# Designing a minibinder against a Gordonia ANTAR domain protein

The target is an ANTAR domain-containing protein from Gordonia alkaliphila, and the sequence used here may be just one domain of it.

Target sequence: MRGEHVTNPPSGLAAAPGTCSSAEPAEPADAMDADEVARRRATIERVKGALMFAYRLTPQQAFDLLVWRSQESNVKLYALAAAIEARISDVDLPSEARSSFDRIVHGAHEDVQRR

The site is mostly helical, with hydrophobic and aromatic side chains set among charged ones. The binder is a 94-residue minibinder.

Starting design: SEEEEFEKLLKEFIDLIFSDLSEEEFKRRVKEASKRIPDSASYFKRLLREIFERVDPSEKNMKNFLLRIKIIRDAFGVPPLLSEEEYYEKEFGV

Co-folded model of the target and the binder:
Amino acid sequence: MRGEHVTNPPSGLAAAPGTCSSAEPAEPADAMDADEVARRRATIERVKGALMFAYRLTPQQAFDLLVWRSQESNVKLYALAAAIEARISDVDLPSEARSSFDRIVHGAHEDVQRR
Amino acid sequence: SEEEEFEKLLKEFIDLIFSDLSEEEFKRRVKEASKRIPDSASYFKRLLREIFERVDPSEKNMKNFLLRIKIIRDAFGVPPLLSEEEYYEKEFGV
């Protein structure tokens, strides 16, 4: 009874990509819901954190760097941040740098307790 | 030619960015240089693109590089970068 598969988009004629409800907007100015906005902001914030670490930047400087690269390349900020995030794990850290970061992570609670 | 003048100015700004000038002296020199090219956001955008392509700003001091690029932007009269919240409102409609 419920052997339905969606093997093709809705009615192809009515669903022509250029004319299909993409212009129909319950809210055309609201193409993106709040959850997606939050996810995209989180992506940008993670990349800011990586840039802050790599370049010793403030949060504002890391954001400004992303905006400047976005403007220079004519790529939307989120798309640029997502592309950077996808490649961060490709960066090899020397073992000494990794050990230093490990010590920070494992000792941070002491700094909070000391005040 | 116009291309020769752009190249000359580009080299001048690169030299200033990596100079040992104080912030105050840097601002003064940049403002004087920028007076020759008023109100050109597209010119600044082109200049910035060429600077990034020709130099490795991360080599020693990305922080100083970013501070100096901001000063150049201000001197060209390009509107300040939006705050993060303003950017999200503009790009995502929230």

At the start, the binder's third and fourth helices cover the area around target L57, L65 and W68. Its fifth helix reaches across to target V37, R41, I44 and F63. Every structure and binding effect described here is computed, and none has been measured.

## 1. L66M

L66M is predicted to bind about as well as the starting design. In the binder's fourth helix, leucine sits against target L57, Q61, L65 and W68, while methionine keeps L65 and reaches D64. A flexible hydrophobic side chain seems an adequate substitute, but with nothing gained, leucine stays.

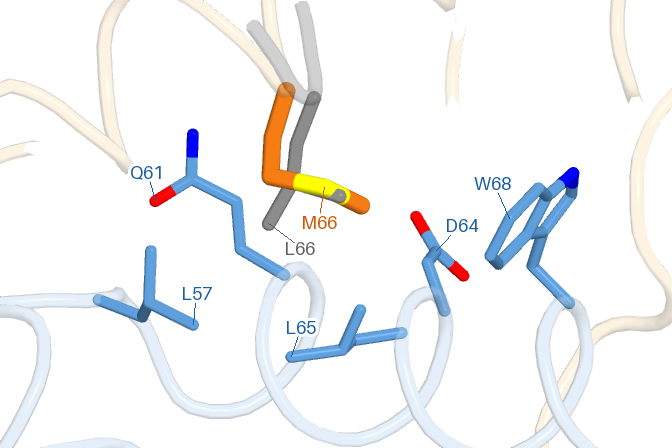
L66M beside target L57, Q61, D64, L65 and W68, with the old side chain in gray, the new one in orange and target residues in blue. In every panel, a dashed line is a polar contact in that particular model; some don't hold up in repeat predictions, and the text doesn't count them.

## 2. E84S

With E84S, the design is predicted to bind better. The glutamate in the fifth helix forms a salt bridge with target K48, but also lies close to the negatively charged target E45. Serine hydrogen-bonds to K48 and keeps the contact with target F63, so it probably relieves the repulsion while preserving a polar link.

Elsewhere, binder Y88 settles against target E45, and binder K63 gains a hydrogen bond to target Q61. This becomes the best design so far.

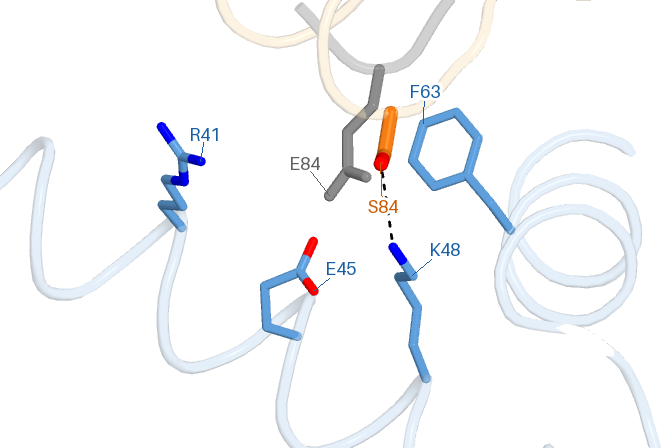
E84S with target R41, E45, K48 and F63.

## 3. K63Y/Y88E

K63Y/Y88E is predicted to bind far worse than the best design so far, and the variant cannot be placed on the target with confidence. Before the change, K63 in the fourth helix hydrogen-bonds to target Q61 and the backbone of target R56. Y88 in the fifth helix lies across target R41, I44 and E45, hydrogen-bonding to the last.

Tyrosine may be a poor replacement for the flexible lysine, and glutamate would put a negative charge near target E45. Either could be responsible, and neither is kept.

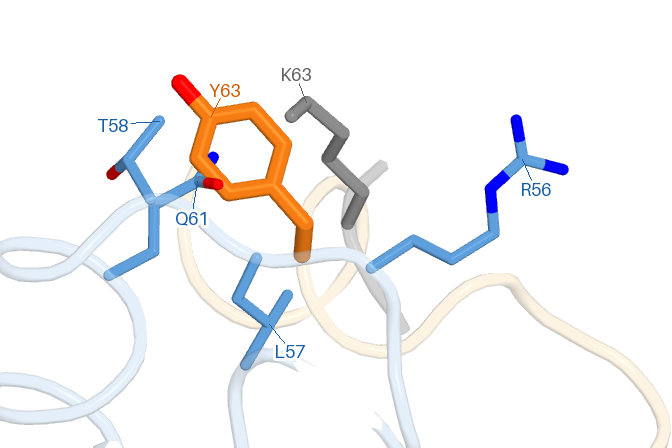
K63Y laid onto the earlier design's pose, with target R56, L57, T58 and Q61.

## 4. M62L/F92Q

The M62L/F92Q variant is predicted to bind worse. At position 62 in the fourth helix, leucine keeps target Y55 but loses L65. At position 92 in the fifth, glutamine keeps target V37 but loses R40.

The binder also shifts, giving up contacts that include the salt bridge from its E85 to target R41. Thinner packing at both spots may explain the result, though the mutations cannot be judged separately. Both are dropped.

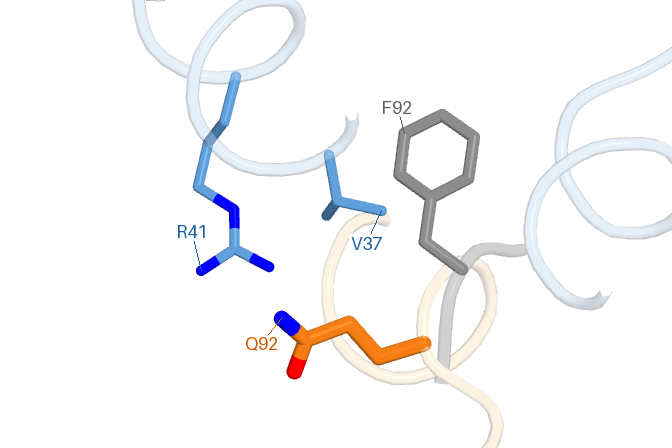
F92Q with target V37 and R41, the old binder laid onto the new pose.

## 5. L66A

Predicted binding gets worse with L66A. Where leucine fills the space among target L57, Q61, L65 and W68, alanine only grazes L57 and Q61. Binder F52 picks up target L65, but binder K63 loses its hydrogen bond to target Q61. Since methionine is tolerated here, alanine is probably just too small, and it is set aside.

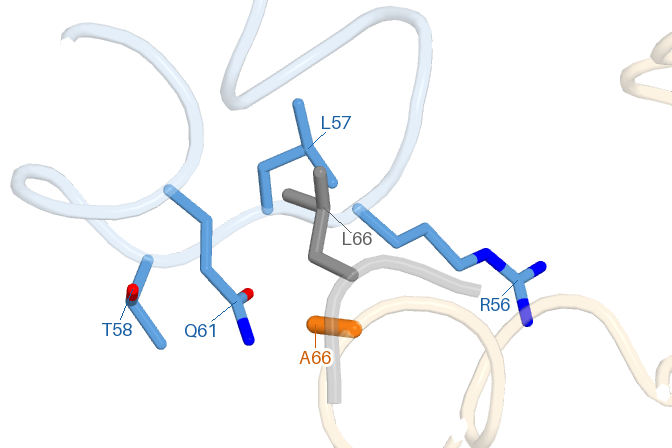
L66A with target R56, L57, T58 and Q61, the old binder laid onto the new pose.

## 6. M62F

M62F is also predicted to bind worse. Phenylalanine touches target Y55 and L65 just as methionine does, so the local contacts do not explain the result. Farther off, binder K63 loses its hydrogen bond to target Q61 and binder L81 leaves target V67. The rigid ring may disturb the surrounding fit, and methionine is retained.

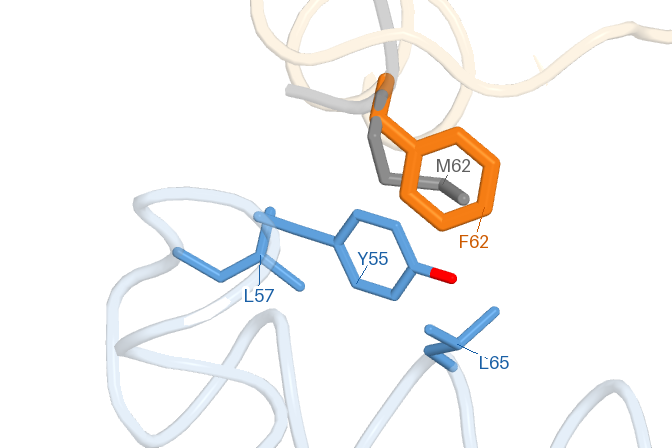
M62F with target Y55, L57 and L65.

## 7. L66Q/S84N

Together, L66Q and S84N give a variant that is predicted to bind far worse, with no reliable placement on the target. Glutamine replaces the leucine beside target L57, L65 and W68, while asparagine replaces the small serine that hydrogen-bonds to target K48. Without a trustworthy structure or separate variants, the cause stays open. Neither mutation goes forward.

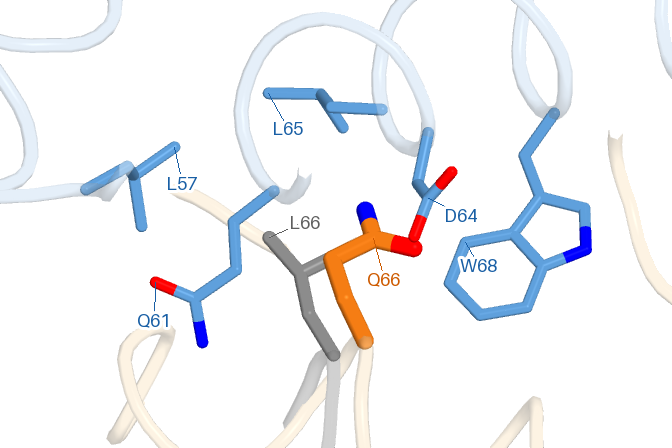
L66Q laid onto the earlier design's pose, with target L57, Q61, D64, L65 and W68.

## 8. E53K/I69L

E53K/I69L is predicted to bind better. In the third helix, binder E53 sits near the like-charged target E72, whereas lysine makes no lasting contact with the target. In the fourth helix, leucine at 69 rests against target W68, as isoleucine does.

Around them, binder F44 reaches target W68, binder L48 meets target E72, and binder R49 trades packing against E72 for a hydrogen bond to its backbone. Binder L66 loses target W68, and binder K63 its hydrogen bond to target Q61. Relief of charge repulsion is a plausible reason for the gain, but the leucine may contribute too. Both mutations join the best design so far.

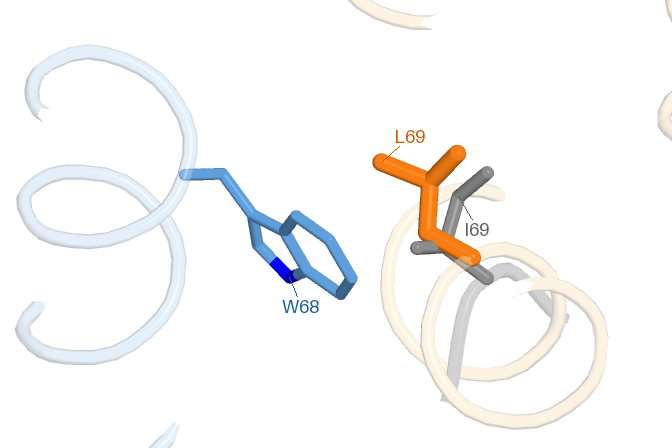
I69L next to target W68.

## 9. N61T

N61T leaves predicted binding about the same. Neither asparagine nor threonine holds a contact with the target from this fourth-helix position, which fits the neutral result. Binder F92 and V94 gain target R41, while binder R49 loses its hydrogen bond to the backbone of target E72. The mutation is not kept.

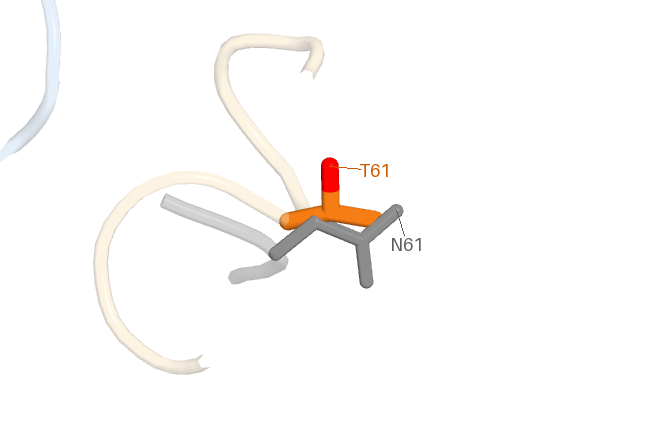
N61T, with no target residue close enough to be drawn.

## 10. K63D

The K63D variant is predicted to bind worse. Lysine runs along target L57 and Q61 and donates a hydrogen bond to the backbone of target R56. Aspartate is much shorter, cannot normally donate that bond, and only brushes L57 and Q61. Binder R49 also loses its backbone link to target E72, but N61T shows that this need not be costly. Lost reach and bonding at 63 are the likelier cause, so lysine stays.

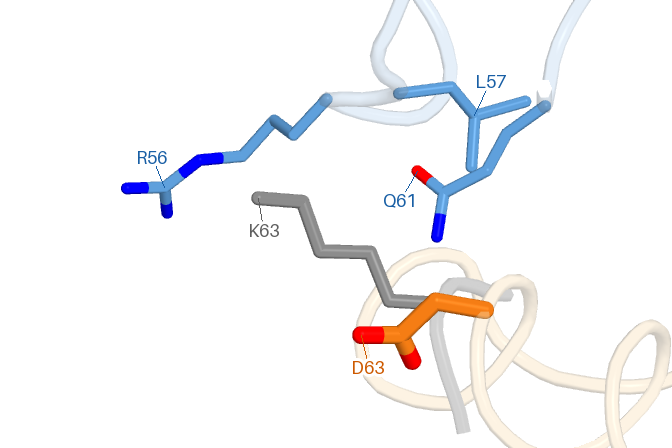
K63D with target R56, L57 and Q61.

## 11. L66N

With L66N, predicted binding is roughly unchanged. Leucine's contacts with target L57, Q61 and L65 give way to hydrogen bonds from asparagine to target D64 and W68. The binder shifts, and its M62 leaves target L57.

The new bonds seem to make up for the lost packing, something alanine's side chain cannot do. Position 66 therefore need not be hydrophobic, although leucine remains in the best design so far.

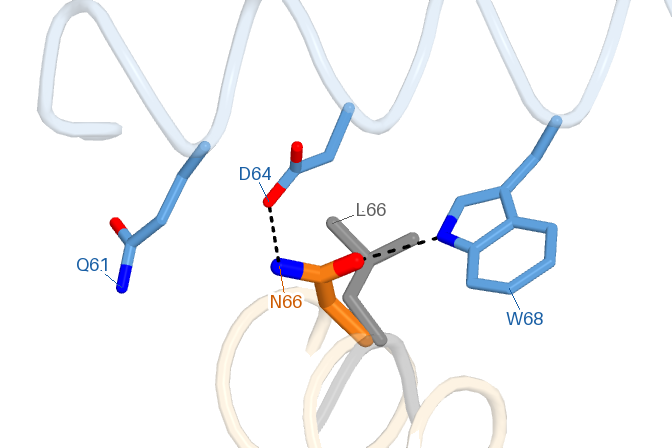
L66N with target Q61, D64 and W68, the old binder laid onto the new pose.

## 12. S83Y

S83Y is predicted to bind worse. In the loop before the fifth helix, serine lies just within reach of target Q60 and F63. Tyrosine makes fuller contact with Q60, but neighbouring binder S84 loses its hydrogen bond to target K48, and binder R49 its bond to the backbone of target E72. The bulky ring may nudge the start of the helix out of position. Serine is kept.

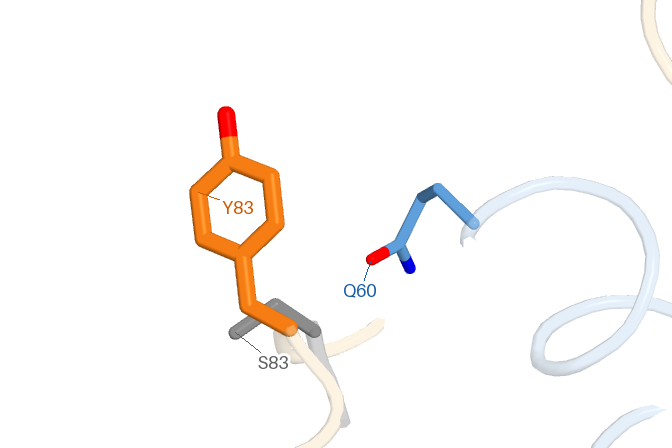
S83Y beside target Q60.

## 13. R73Q

R73Q yields a design that is predicted to bind better. Arginine in the fourth helix leans on target W68 and hydrogen-bonds to target Q71, whereas glutamine hydrogen-bonds directly to W68. Binder L66 regains W68 as binder F44 loses it, and the backbone of binder L82 forms a hydrogen bond with target Q60.

The shorter, neutral side chain may let the binder seat more snugly around the tryptophan. R73Q is added to the best design so far.

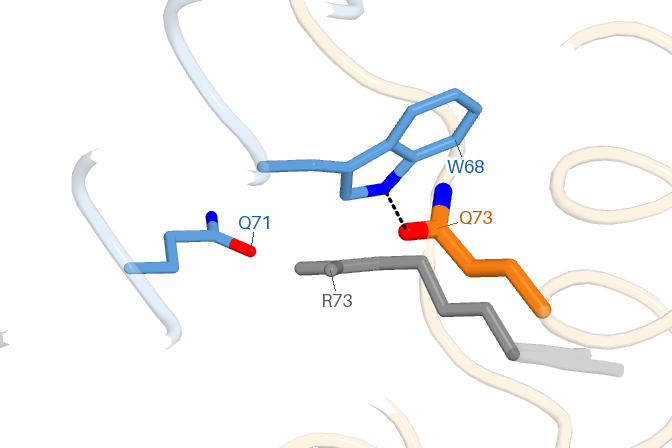
R73Q with target W68 and Q71.

## 14. S58D

S58D makes little difference to predicted binding. The serine sits in a binder loop with no consistent target contact, and aspartate only skims target Y55. Binder M62 gains target L65, but position 58 appears too peripheral for this swap to matter. It is left out.

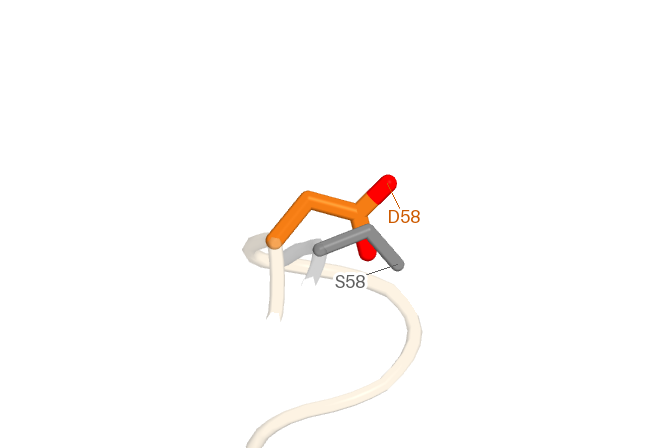
S58D, with no target residue near enough to be drawn.

## 15. N64A/F92P

The N64A/F92P variant is predicted to bind about as well as the best design so far. Position 64 in the fourth helix stays clear of the target with either residue. F92 covers target M32, V37, R40 and R41, while proline makes only glancing contact with V37 and R41.

Binder V94 also loses target V37, and binder Y88 its packing against target E45. In return, binder K45 meets target Q71 and E72, and the backbone of Y88 hydrogen-bonds to target R41. These gains may offset the losses, suggesting that the ring at 92 is not essential. Neither mutation is adopted.

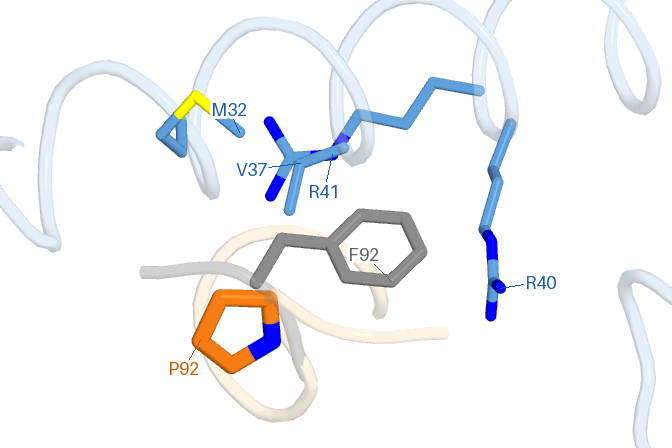
F92P with target M32, V37, R40 and R41.

## 16. Y88Q

Predicted binding is worse with Y88Q. Tyrosine spans target R41, I44 and E45 and hydrogen-bonds to E45. Glutamine hydrogen-bonds to both R41 and E45, but no longer reaches the hydrophobic I44. More distant contacts also go, including binder K63 with target L57 and the bond from the backbone of binder L82 to target Q60.

Here, added hydrogen bonding apparently cannot replace the broad surface of an aromatic ring, and tyrosine stays.

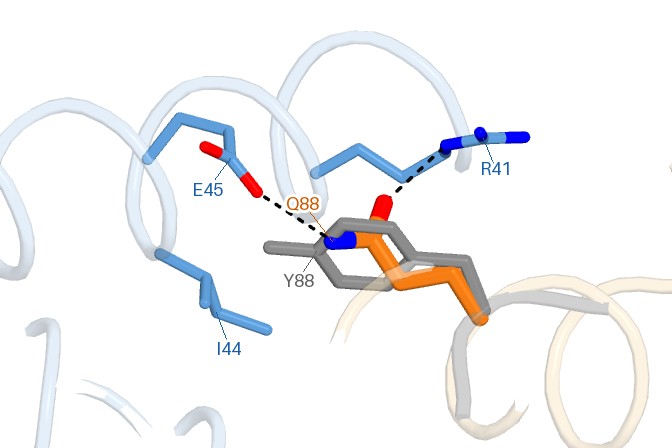
Y88Q with target R41, I44 and E45, the old binder laid onto the new pose.

## 17. F52L/Y87E

F52L/Y87E is predicted to bind far worse. In the third helix, leucine keeps F52's contacts with target W68, R69 and E72 and adds a backbone hydrogen bond to R69, but loses target L65. In the fifth helix, glutamate keeps Y87's contact with target F63 but loses L77. Binder Y88 gains target F63, while binder L48 leaves target E72.

Each mutation removes a ring from a hydrophobic partner, and Y87E also places a charge against a nonpolar surface. That could explain the large drop, though the share of each is unknown. Both are discarded.

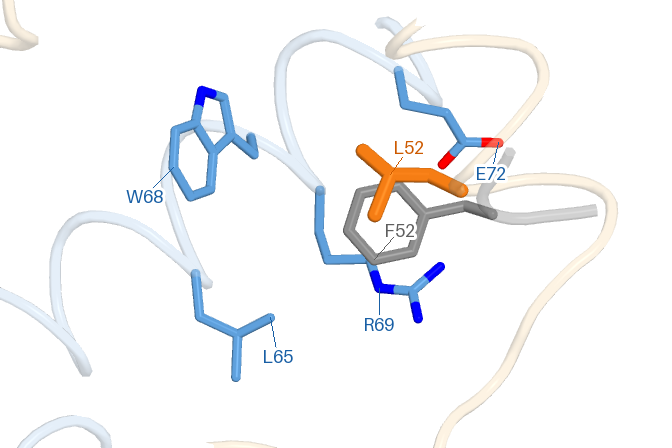
F52L with target L65, W68, R69 and E72.

## The final design

The best design overall comes from variant 13 and carries E53K/I69L/R73Q/E84S. It is predicted to bind far better than the starting design, and its interface is modelled with confidence.

Final design: SEEEEFEKLLKEFIDLIFSDLSEEEFKRRVKEASKRIPDSASYFKRLLREIFKRVDPSEKNMKNFLLRLKIIQDAFGVPPLLSSEEYYEKEFGV

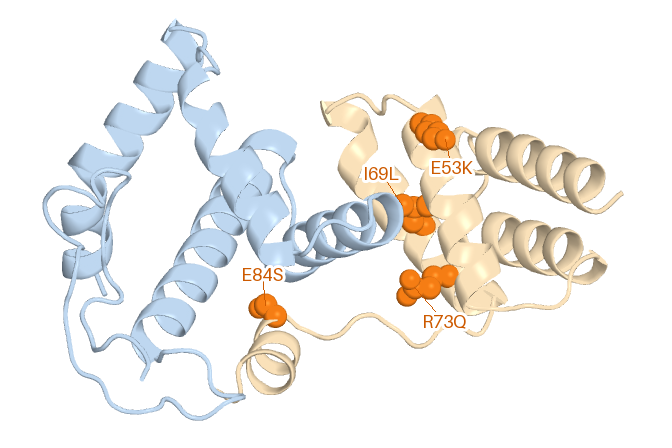
The final complex, with the target in pale blue, the binder in pale orange and side chains that differ from the start as orange spheres.

## What this target wants from a binder

The predictions favor a close fit around target W68 and L65. Binder L48, F52, L66, L69 and L81 supply hydrophobic cover there, and a neutral glutamine at 73 hydrogen-bonds to the tryptophan. Position 66 accepts leucine, methionine or a hydrogen-bonding asparagine, but fares worse with alanine. Toward target Y55 and L57, the predictions favor flexible side chains: methionine at binder 62, and at 63 a lysine that reaches the backbone of target R56.

On the fifth helix, they favor tyrosine at 88 over target R41, I44 and E45, and a small serine at 84 bonded to target K48. Binder Y87, against target F63 and L77, is worth keeping along with F52, although those two are only changed as a pair. Binder positions 58, 61, 64 and 92 look more forgiving.

The predictions argue against acidic residues near target E45 and probably E72, even when one also makes a salt bridge. They also discourage bulky rings at binder 62 and 83, and trading the aromatic surface at 88 for hydrogen bonds alone.